Designing an antibody against a molybdopterin synthase sulfur carrier subunit

The surface this antibody covers is a short helix and the glycine-containing turn that follows it, on the molybdopterin synthase sulfur carrier subunit from Cellulomonas. All the structures and binding effects here are computed, and none has been measured.

The target sequence is: MALVRYTAAAAEAAGIAAEQVPASTVGELRAQVLTRHGGELAQLIGRCSFVVDGVASDDGAALGPSDVVDVVPDL

The starting antibody is: VH: QVQLVESGAEVKKPGSSVKVSCKASGGSLSDYVFSWVRQAPGQGPEWMGGILPLIDIAKYAPKFQGRVTITADDFAGTVYMELSSLRSEDTAMYYCAKLSLNPKGIVPDVWGKGTTVTVSS VL: QSVLTQPPSVSAAPGQKVTISCSGSSSNIEDGFVSWYQQLPGTAPKLLIYDNKKRPSGIPDRFSGSKSGTSATLGITGLQTGDEADYYCGTNDFSLALAIVFGGGTKLTVL

In silico complex, binder last:
Amino acid sequence: MALVRYTAAAAEAAGIAAEQVPASTVGELRAQVLTRHGGELAQLIGRCSFVVDGVASDDGAALGPSDVVDVVPDL
Amino acid sequence: QVQLVESGAEVKKPGSSVKVSCKASGGSLSDYVFSWVRQAPGQGPEWMGGILPLIDIAKYAPKFQGRVTITADDFAGTVYMELSSLRSEDTAMYYCAKLSLNPKGIVPDVWGKGTTVTVSS
Amino acid sequence: QSVLTQPPSVSAAPGQKVTISCSGSSSNIEDGFVSWYQQLPGTAPKLLIYDNKKRPSGIPDRFSGSKSGTSATLGITGLQTGDEADYYCGTNDFSLALAIVFGGGTKLTVL
């Protein structure tokens, strides 16, 4: 489980500020977020940075159970 | 509107592999999630796995882990499912289905007509 | 064996109504977007309900869906002989990315 925090337009689109999500990579997390929220967030997700413990990370990056991921729109 | 057409029916021997194609027309593969779902005679649908071509990620149901591979070819507009080490209980109708990434309702909404895979000795 | 639980059969007379239940869990029905499908013999499943209660274009309003907690319900009113089919619920399962789960189906007989 990773803790996902949504900021700015991503939080508005998700309708929630934070949630726990099972994922072992950033790519899996992006897919989970996309399918959990759909809608407005699905339209933003390609333009969001996934920031793992303060470091912007690509889809191949591994996630541990204590990692925190911020979803930040790059609008 | 997107239409999905699976490849033709297959008859296979136990221990072999099958690769089924699903041609999508009327849209870009990157706009959707694709699922492969099978249905054995007299049973309900069973999700085998899916692919999100936009970020090139595929996931599989635990039951099929190690035997199934799902891929997408954006140029050909085609999604593939390959199932290896076939057994008689793999005899079923195999469907591809799409889920839209557009707002609300990320569920299977368009299904192909299905293709039969028969495994017999 | 199916992840979602449905009654195996229901029946009613033409003009009557039925409900079909679908039971799941927090990771699927409760958190997910529930869909319902009609499957006539020899055909692929056809979407009747999505996003828990919405109808696609062309589906009459005598088909309805609802969700409460970990359970979902399909309602069919004004039953017609052409409604005789298998009905399946389906939804996301957020324990695994991209995962979908289905019910085992309910055979509707119109007597």

Numbering runs sequentially along each chain, without a standard antibody scheme. Each variant is made from the best design so far, called the working design, and compared with it.

What happens with heavy-chain L101N plus light-chain F33Y and L96H? The original residues pack against target Leu34, pack against target Arg36 and graze target Gln32, respectively. Predicted binding is weaker, and no reliable binding arrangement emerges. All three replacements add polarity, which may suit these contacts poorly, but their effects cannot be separated.

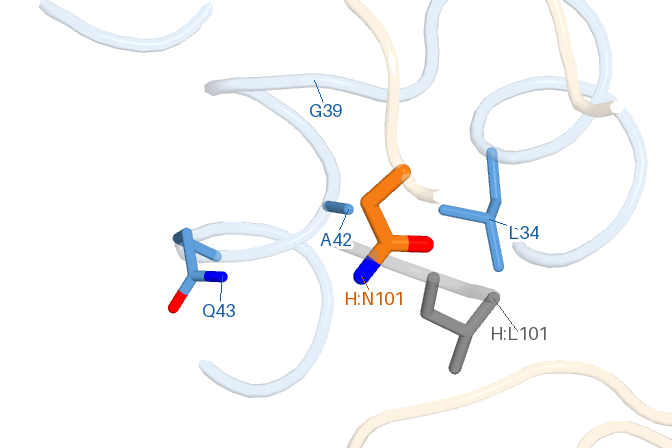
Heavy-chain L101N is shown near target Leu34, Gly39, Ala42 and Gln43, with the old side chain gray, the new one orange and target residues blue. Only one of the repeated predictions is pictured each time, with dashes for its possible hydrogen bonds; the discussion ignores those that don't recur across predictions.

How do light-chain F94Y and A97H fare? Phe94 packs against target Thr35 and Arg36 and makes a backbone hydrogen bond with target Gln32, on which Ala97 also rests. The variant ranks far lower, with its placement uncertain. Histidine may be too bulky for alanine's spot, or tyrosine's hydroxyl may be hard to accommodate.

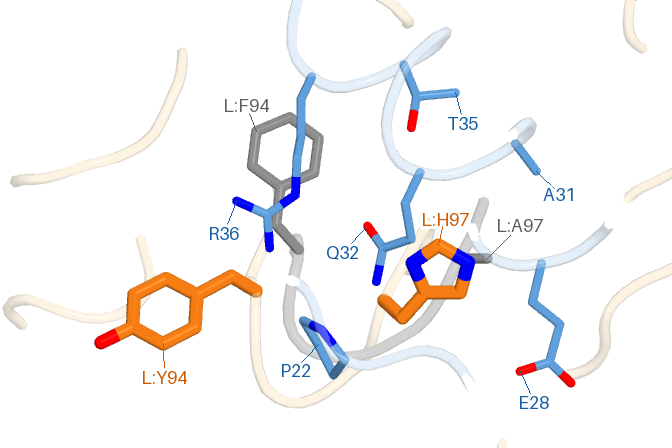
Light-chain F94Y and A97H are overlaid on the earlier pose near target Gln32, Thr35 and Arg36.

What about heavy-chain L101V with light-chain L98N? These leucines cover target Leu34 and Ala31, respectively. The calculation strongly disfavors the pair and finds no dependable pose. A polar amide is plausibly a poor partner for the methyl group of target Ala31, though the valine may contribute too.

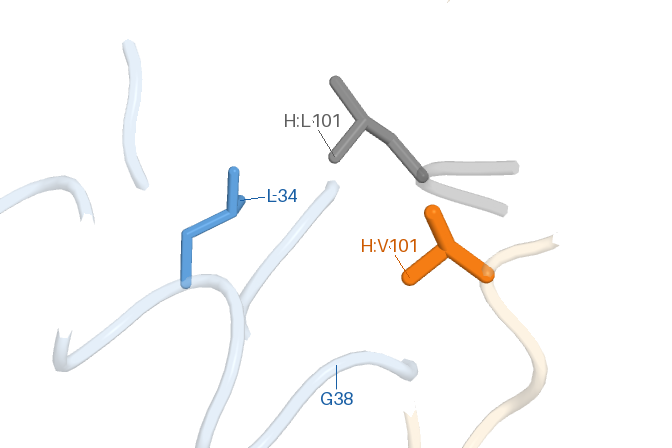
Heavy-chain L101V is overlaid on the earlier pose near target Leu34 and Gly38.

What comes of heavy-chain L52F, I57A and P103Q? Leu52 sits on target Ala31 and Leu34, Ile57 lies against target Gly27 and Glu28, and Pro103 brushes target Gly39. This variant ranks lower, and its contacts are unresolved. Phenylalanine might crowd the helix, while alanine might leave its first turn uncovered.

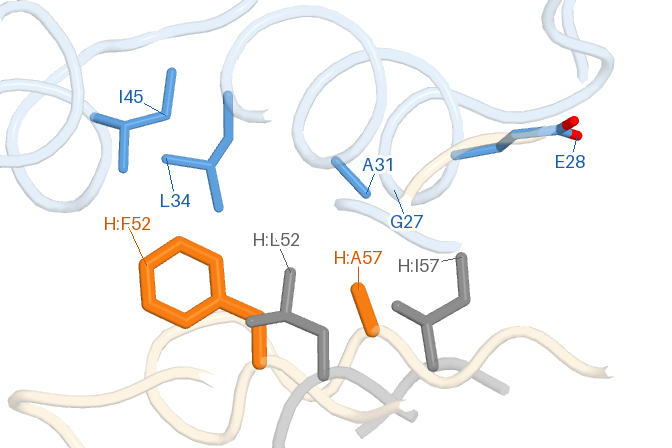
Heavy-chain L52F and I57A appear with target Gly27, Glu28, Ala31 and Leu34.

What is the effect of light-chain F33N and F94S? Both phenylalanines pack against target Arg36, and Phe94 also meets target Gln32 and Thr35. Predicted binding weakens, with no trustworthy pose. Aromatic rings lie well against arginine's long chain and flat charged end, and small polar residues probably cannot supply that surface.

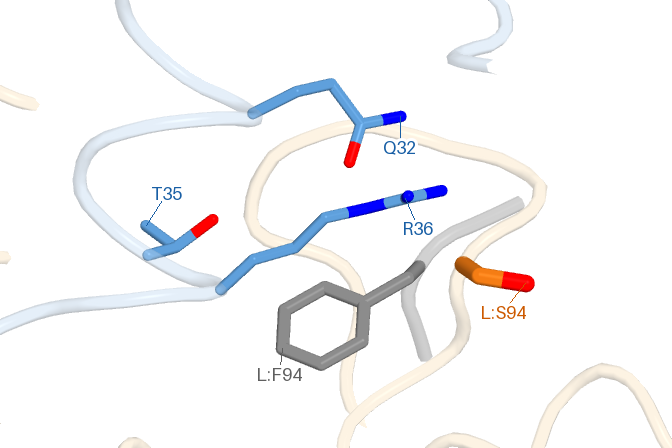
Light-chain F94S appears with target Gln32, Thr35 and Arg36.

Where do light-chain F94W and L96Q lead? Phe94 spans target Gln32, Thr35 and Arg36, while Leu96 only skims Gln32. The ranking is essentially unchanged, so the working design stays. Trp94 keeps the hydrogen bond and the Arg36 packing but loses Thr35, and Gln96 remains peripheral. Heavy-chain Asn102 gains a backbone hydrogen bond with target Gly39. A large ring without a hydroxyl seems acceptable at position 94.

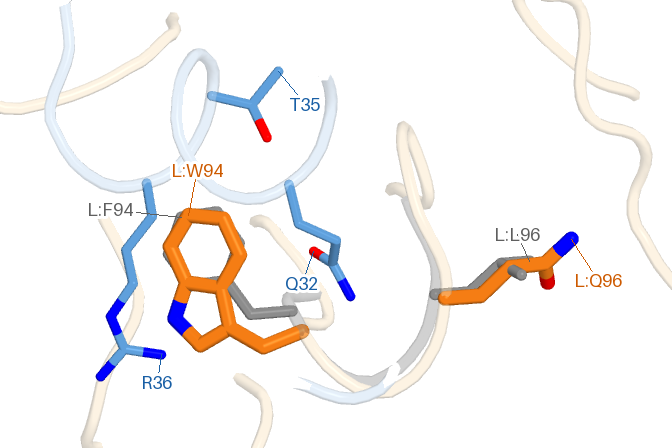
Light-chain F94W and L96Q appear with target Gln32, Thr35 and Arg36.

How does light-chain F33Y do alongside L98K? Phe33 leans on target Arg36, and Leu98 on target Ala31. The variant is disfavored by the calculation, which cannot place it confidently. Lysine would bring a charge to a nonpolar contact, although F33Y has now appeared in two lower-ranked variants and could share responsibility.

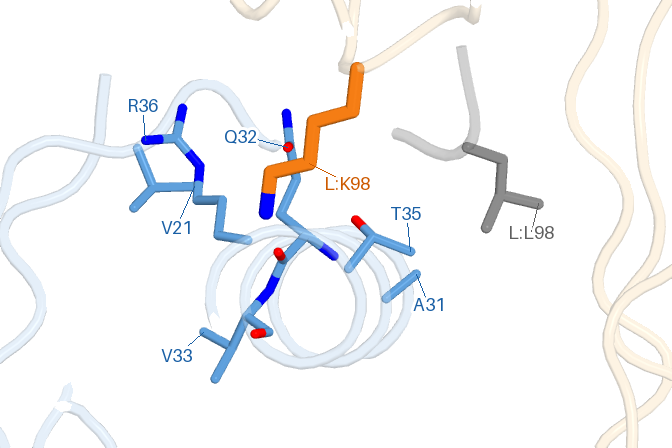
Light-chain L98K is overlaid on the earlier pose near target Ala31, Gln32 and Thr35.

What follows from heavy-chain I55V with light-chain L96H and L98G? Ile55 packs against target Arg30, Leu96 grazes target Gln32, and Leu98 covers target Ala31. Predicted binding is much weaker, and the pose is uncertain. Valine and glycine both remove nonpolar surface from beside the helix, a likely cost.

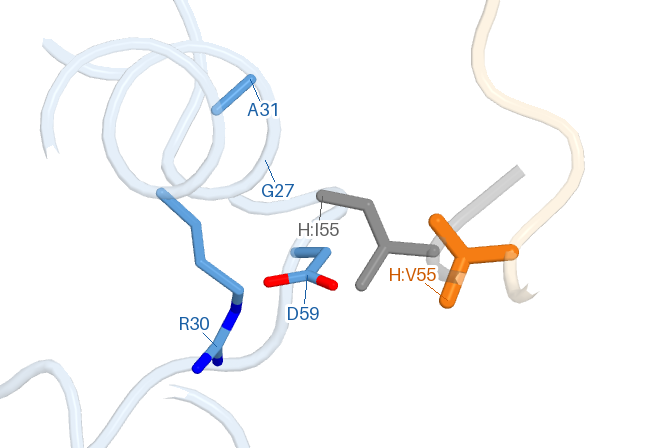
Heavy-chain I55V is overlaid on the earlier pose near target Gly27, Arg30 and Asp59.

What if heavy-chain I106N joins light-chain F94Y and L96K? Ile106 packs against target Thr35 and Gly38, Phe94 contacts target Gln32, Thr35 and Arg36, and Leu96 lightly touches Gln32. The variant ranks lower, without a credible pose. Added polarity around the end of the helix may disturb the packing there.

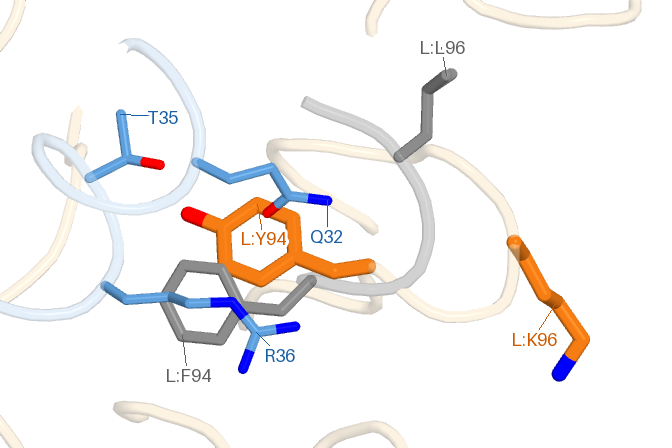
Light-chain F94Y and L96K are overlaid on the earlier pose near target Gln32, Thr35 and Arg36.

What do heavy-chain I55L, I57L and L101G do together? The old side chains rest, in order, on target Arg30, on target Gly27 and Glu28, and on target Leu34. Predicted binding stays about level, and the working design is kept. Leu55 takes over Gly27 from position 57 while both retain their other partners. Gly101 only brushes target Gly39, but heavy-chain Ile106 now reaches target Leu34. Neighbors apparently cover for one another, so the earlier losses involving position 101 are unlikely to reflect lost bulk alone.

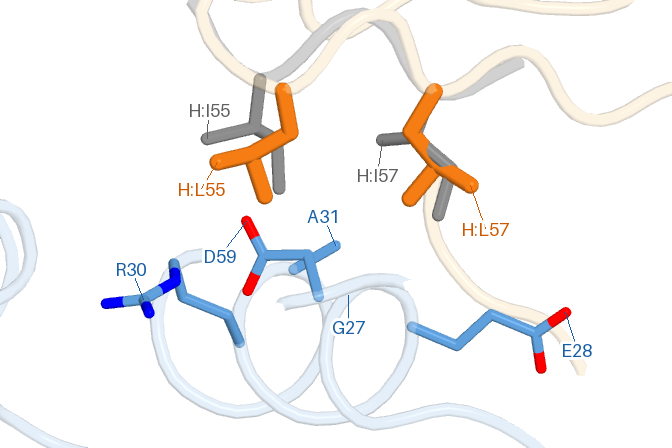
Heavy-chain I55L and I57L appear with target Gly27, Glu28 and Arg30.

How about heavy-chain I55Y with light-chain F94E and S95I? Ile55 lies on target Arg30, Phe94 meets target Gln32, Thr35 and Arg36, and Ser95 skims target Pro22 and Gln32. This combination is heavily disfavored, and no reliable pose is found. Glutamate could in principle pair with arginine, but the lost ring or the added bulk elsewhere may matter more.

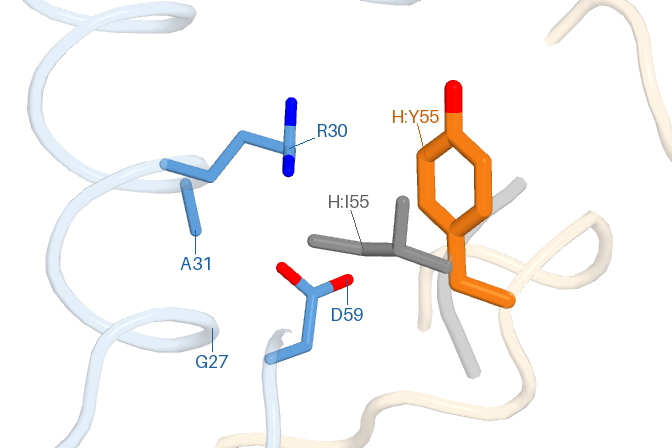
Heavy-chain I55Y is overlaid on the earlier pose near target Gly27, Arg30 and Asp59.

What results from heavy-chain I57F, N102L and P103Y? Ile57 packs against target Gly27 and Glu28, while Asn102 and Pro103 graze target Gly39. The variant ranks higher and becomes the working design. Phe57 keeps both contacts and adds target Ala31, and heavy-chain Ile55 reaches target Asp59. Leu102 and Tyr103 touch the target only lightly, around Gly38, Gly39 and Gln43. A flat ring plausibly suits the space left by target glycine and alanine, though no replacement is tested alone.

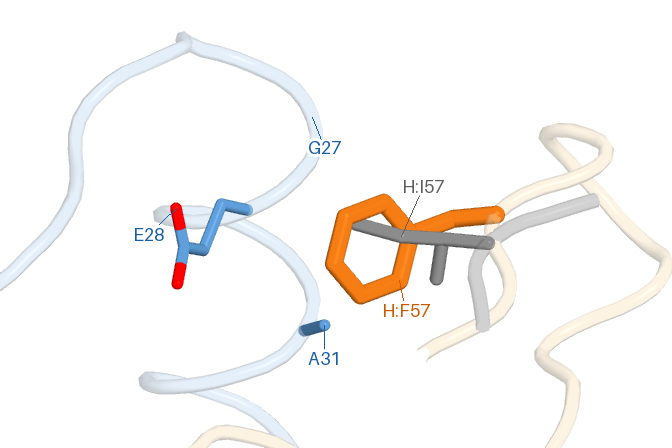
Heavy-chain I57F appears with target Gly27, Glu28 and Ala31.

What changes with heavy-chain L54W and light-chain F94M? Leu54 just reaches target Gly46, and Phe94 now packs against target Arg36 while keeping its hydrogen bond with target Gln32. Predicted binding is weaker. Trp54 packs against target Arg30 and Gly46, but heavy-chain Ile55 loses Arg30 and heavy-chain Leu52 loses target Leu34. Met94 holds Arg36 without the hydrogen bond. The tryptophan may gain its contacts by displacing its neighbors.

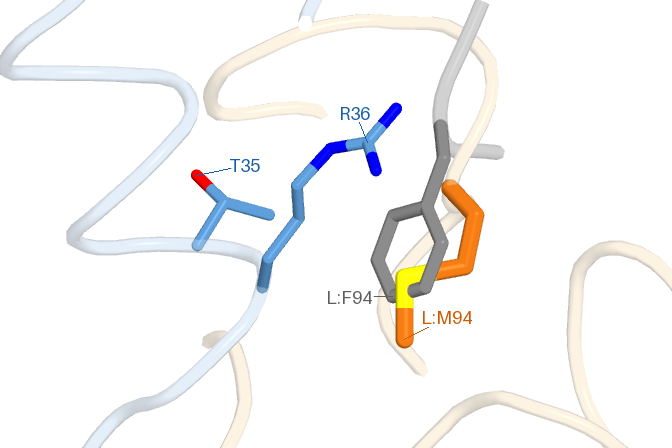
Light-chain F94M appears with target Thr35 and Arg36.

What is the outcome of light-chain N52D and I100L? Neither original residue touches the target consistently. The calculation strongly favors this variant, which becomes the working design. The new residues also make no stable contact, yet heavy-chain Tyr103 and Lys104 gain backbone-to-backbone hydrogen bonds with target Gly39 and Gly38, respectively, and heavy-chain Ile106 picks up packing against Gly38. The replacements may help position the third heavy-chain binding loop, but the contacts do not reveal how.

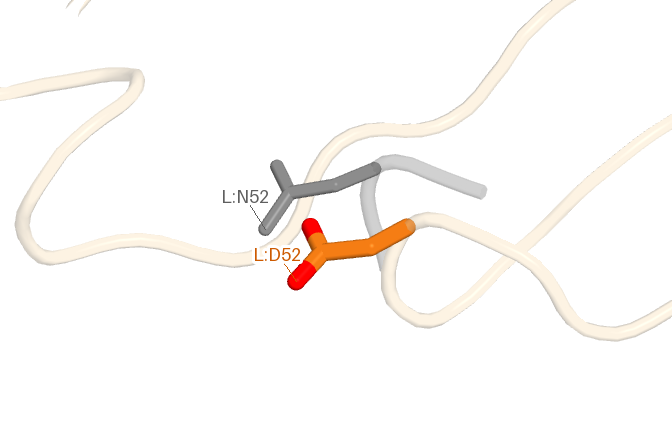
Light-chain N52D is shown with no target residue close enough to draw.

How do heavy-chain L54T and light-chain S95A compare? Leu54 brushes target Gly46, and Ser95 brushes target Pro22 and Gln32. The variant ranks lower. Thr54 loses its light contact, while Ala95 keeps serine's. Packing appears between heavy-chain Val33 and target Leu34, light-chain Asn92 and target Thr35, and light-chain Ala97 and target Ala31, so the contacts do not readily explain the decline.

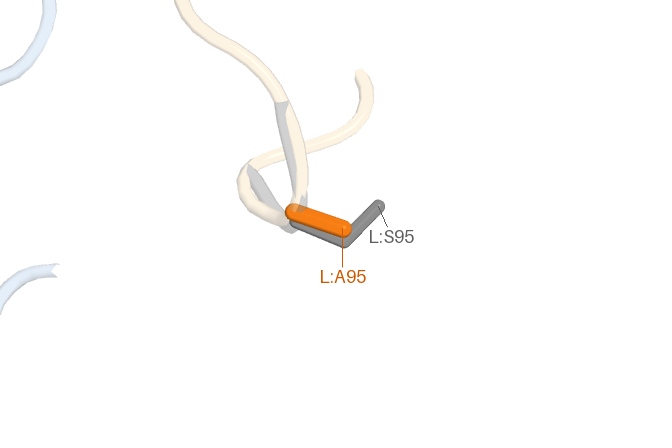
Light-chain S95A is shown with no target residue close enough to draw.

The best design carries heavy-chain I57F, N102L and P103Y with light-chain N52D and I100L. It ranks far above the start, and its predicted interface is confident.

Its sequence is: VH: QVQLVESGAEVKKPGSSVKVSCKASGGSLSDYVFSWVRQAPGQGPEWMGGILPLIDFAKYAPKFQGRVTITADDFAGTVYMELSSLRSEDTAMYYCAKLSLLYKGIVPDVWGKGTTVTVSS VL: QSVLTQPPSVSAAPGQKVTISCSGSSSNIEDGFVSWYQQLPGTAPKLLIYDDKKRPSGIPDRFSGSKSGTSATLGITGLQTGDEADYYCGTNDFSLALALVFGGGTKLTVL

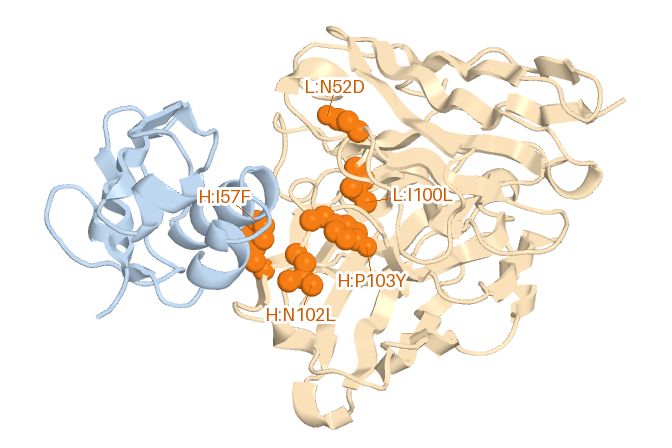
The final complex shows the target in pale blue, the antibody in pale orange and the side chains that differ from the start as orange spheres.

For this target, the predictions favor nonpolar cover along the helix. Heavy-chain Leu52 and Phe57 and light-chain Leu98 surround target Ala31, while heavy-chain Leu101 and Ile106 join Leu52 over target Leu34. Heavy-chain position 55 suits isoleucine or leucine beside target Arg30, and heavy-chain Lys59 supplies a salt bridge to target Glu28. On the light chain, the predictions favor phenylalanine or tryptophan at 94 against target Arg36, and keeping the small Ala97 against target Gln32. Beyond the helix, the backbone of heavy-chain residues 101, 103 and 104 hydrogen-bonds to target Gly38 and Gly39, so the shape of that loop deserves care.

The predictions argue against polar or tiny residues at light-chain 98, polar or nonaromatic ones at light-chain 94, and extra bulk at heavy-chain 52, 54 or 55. Because every variant combines replacements, these preferences remain inferences about the individual positions.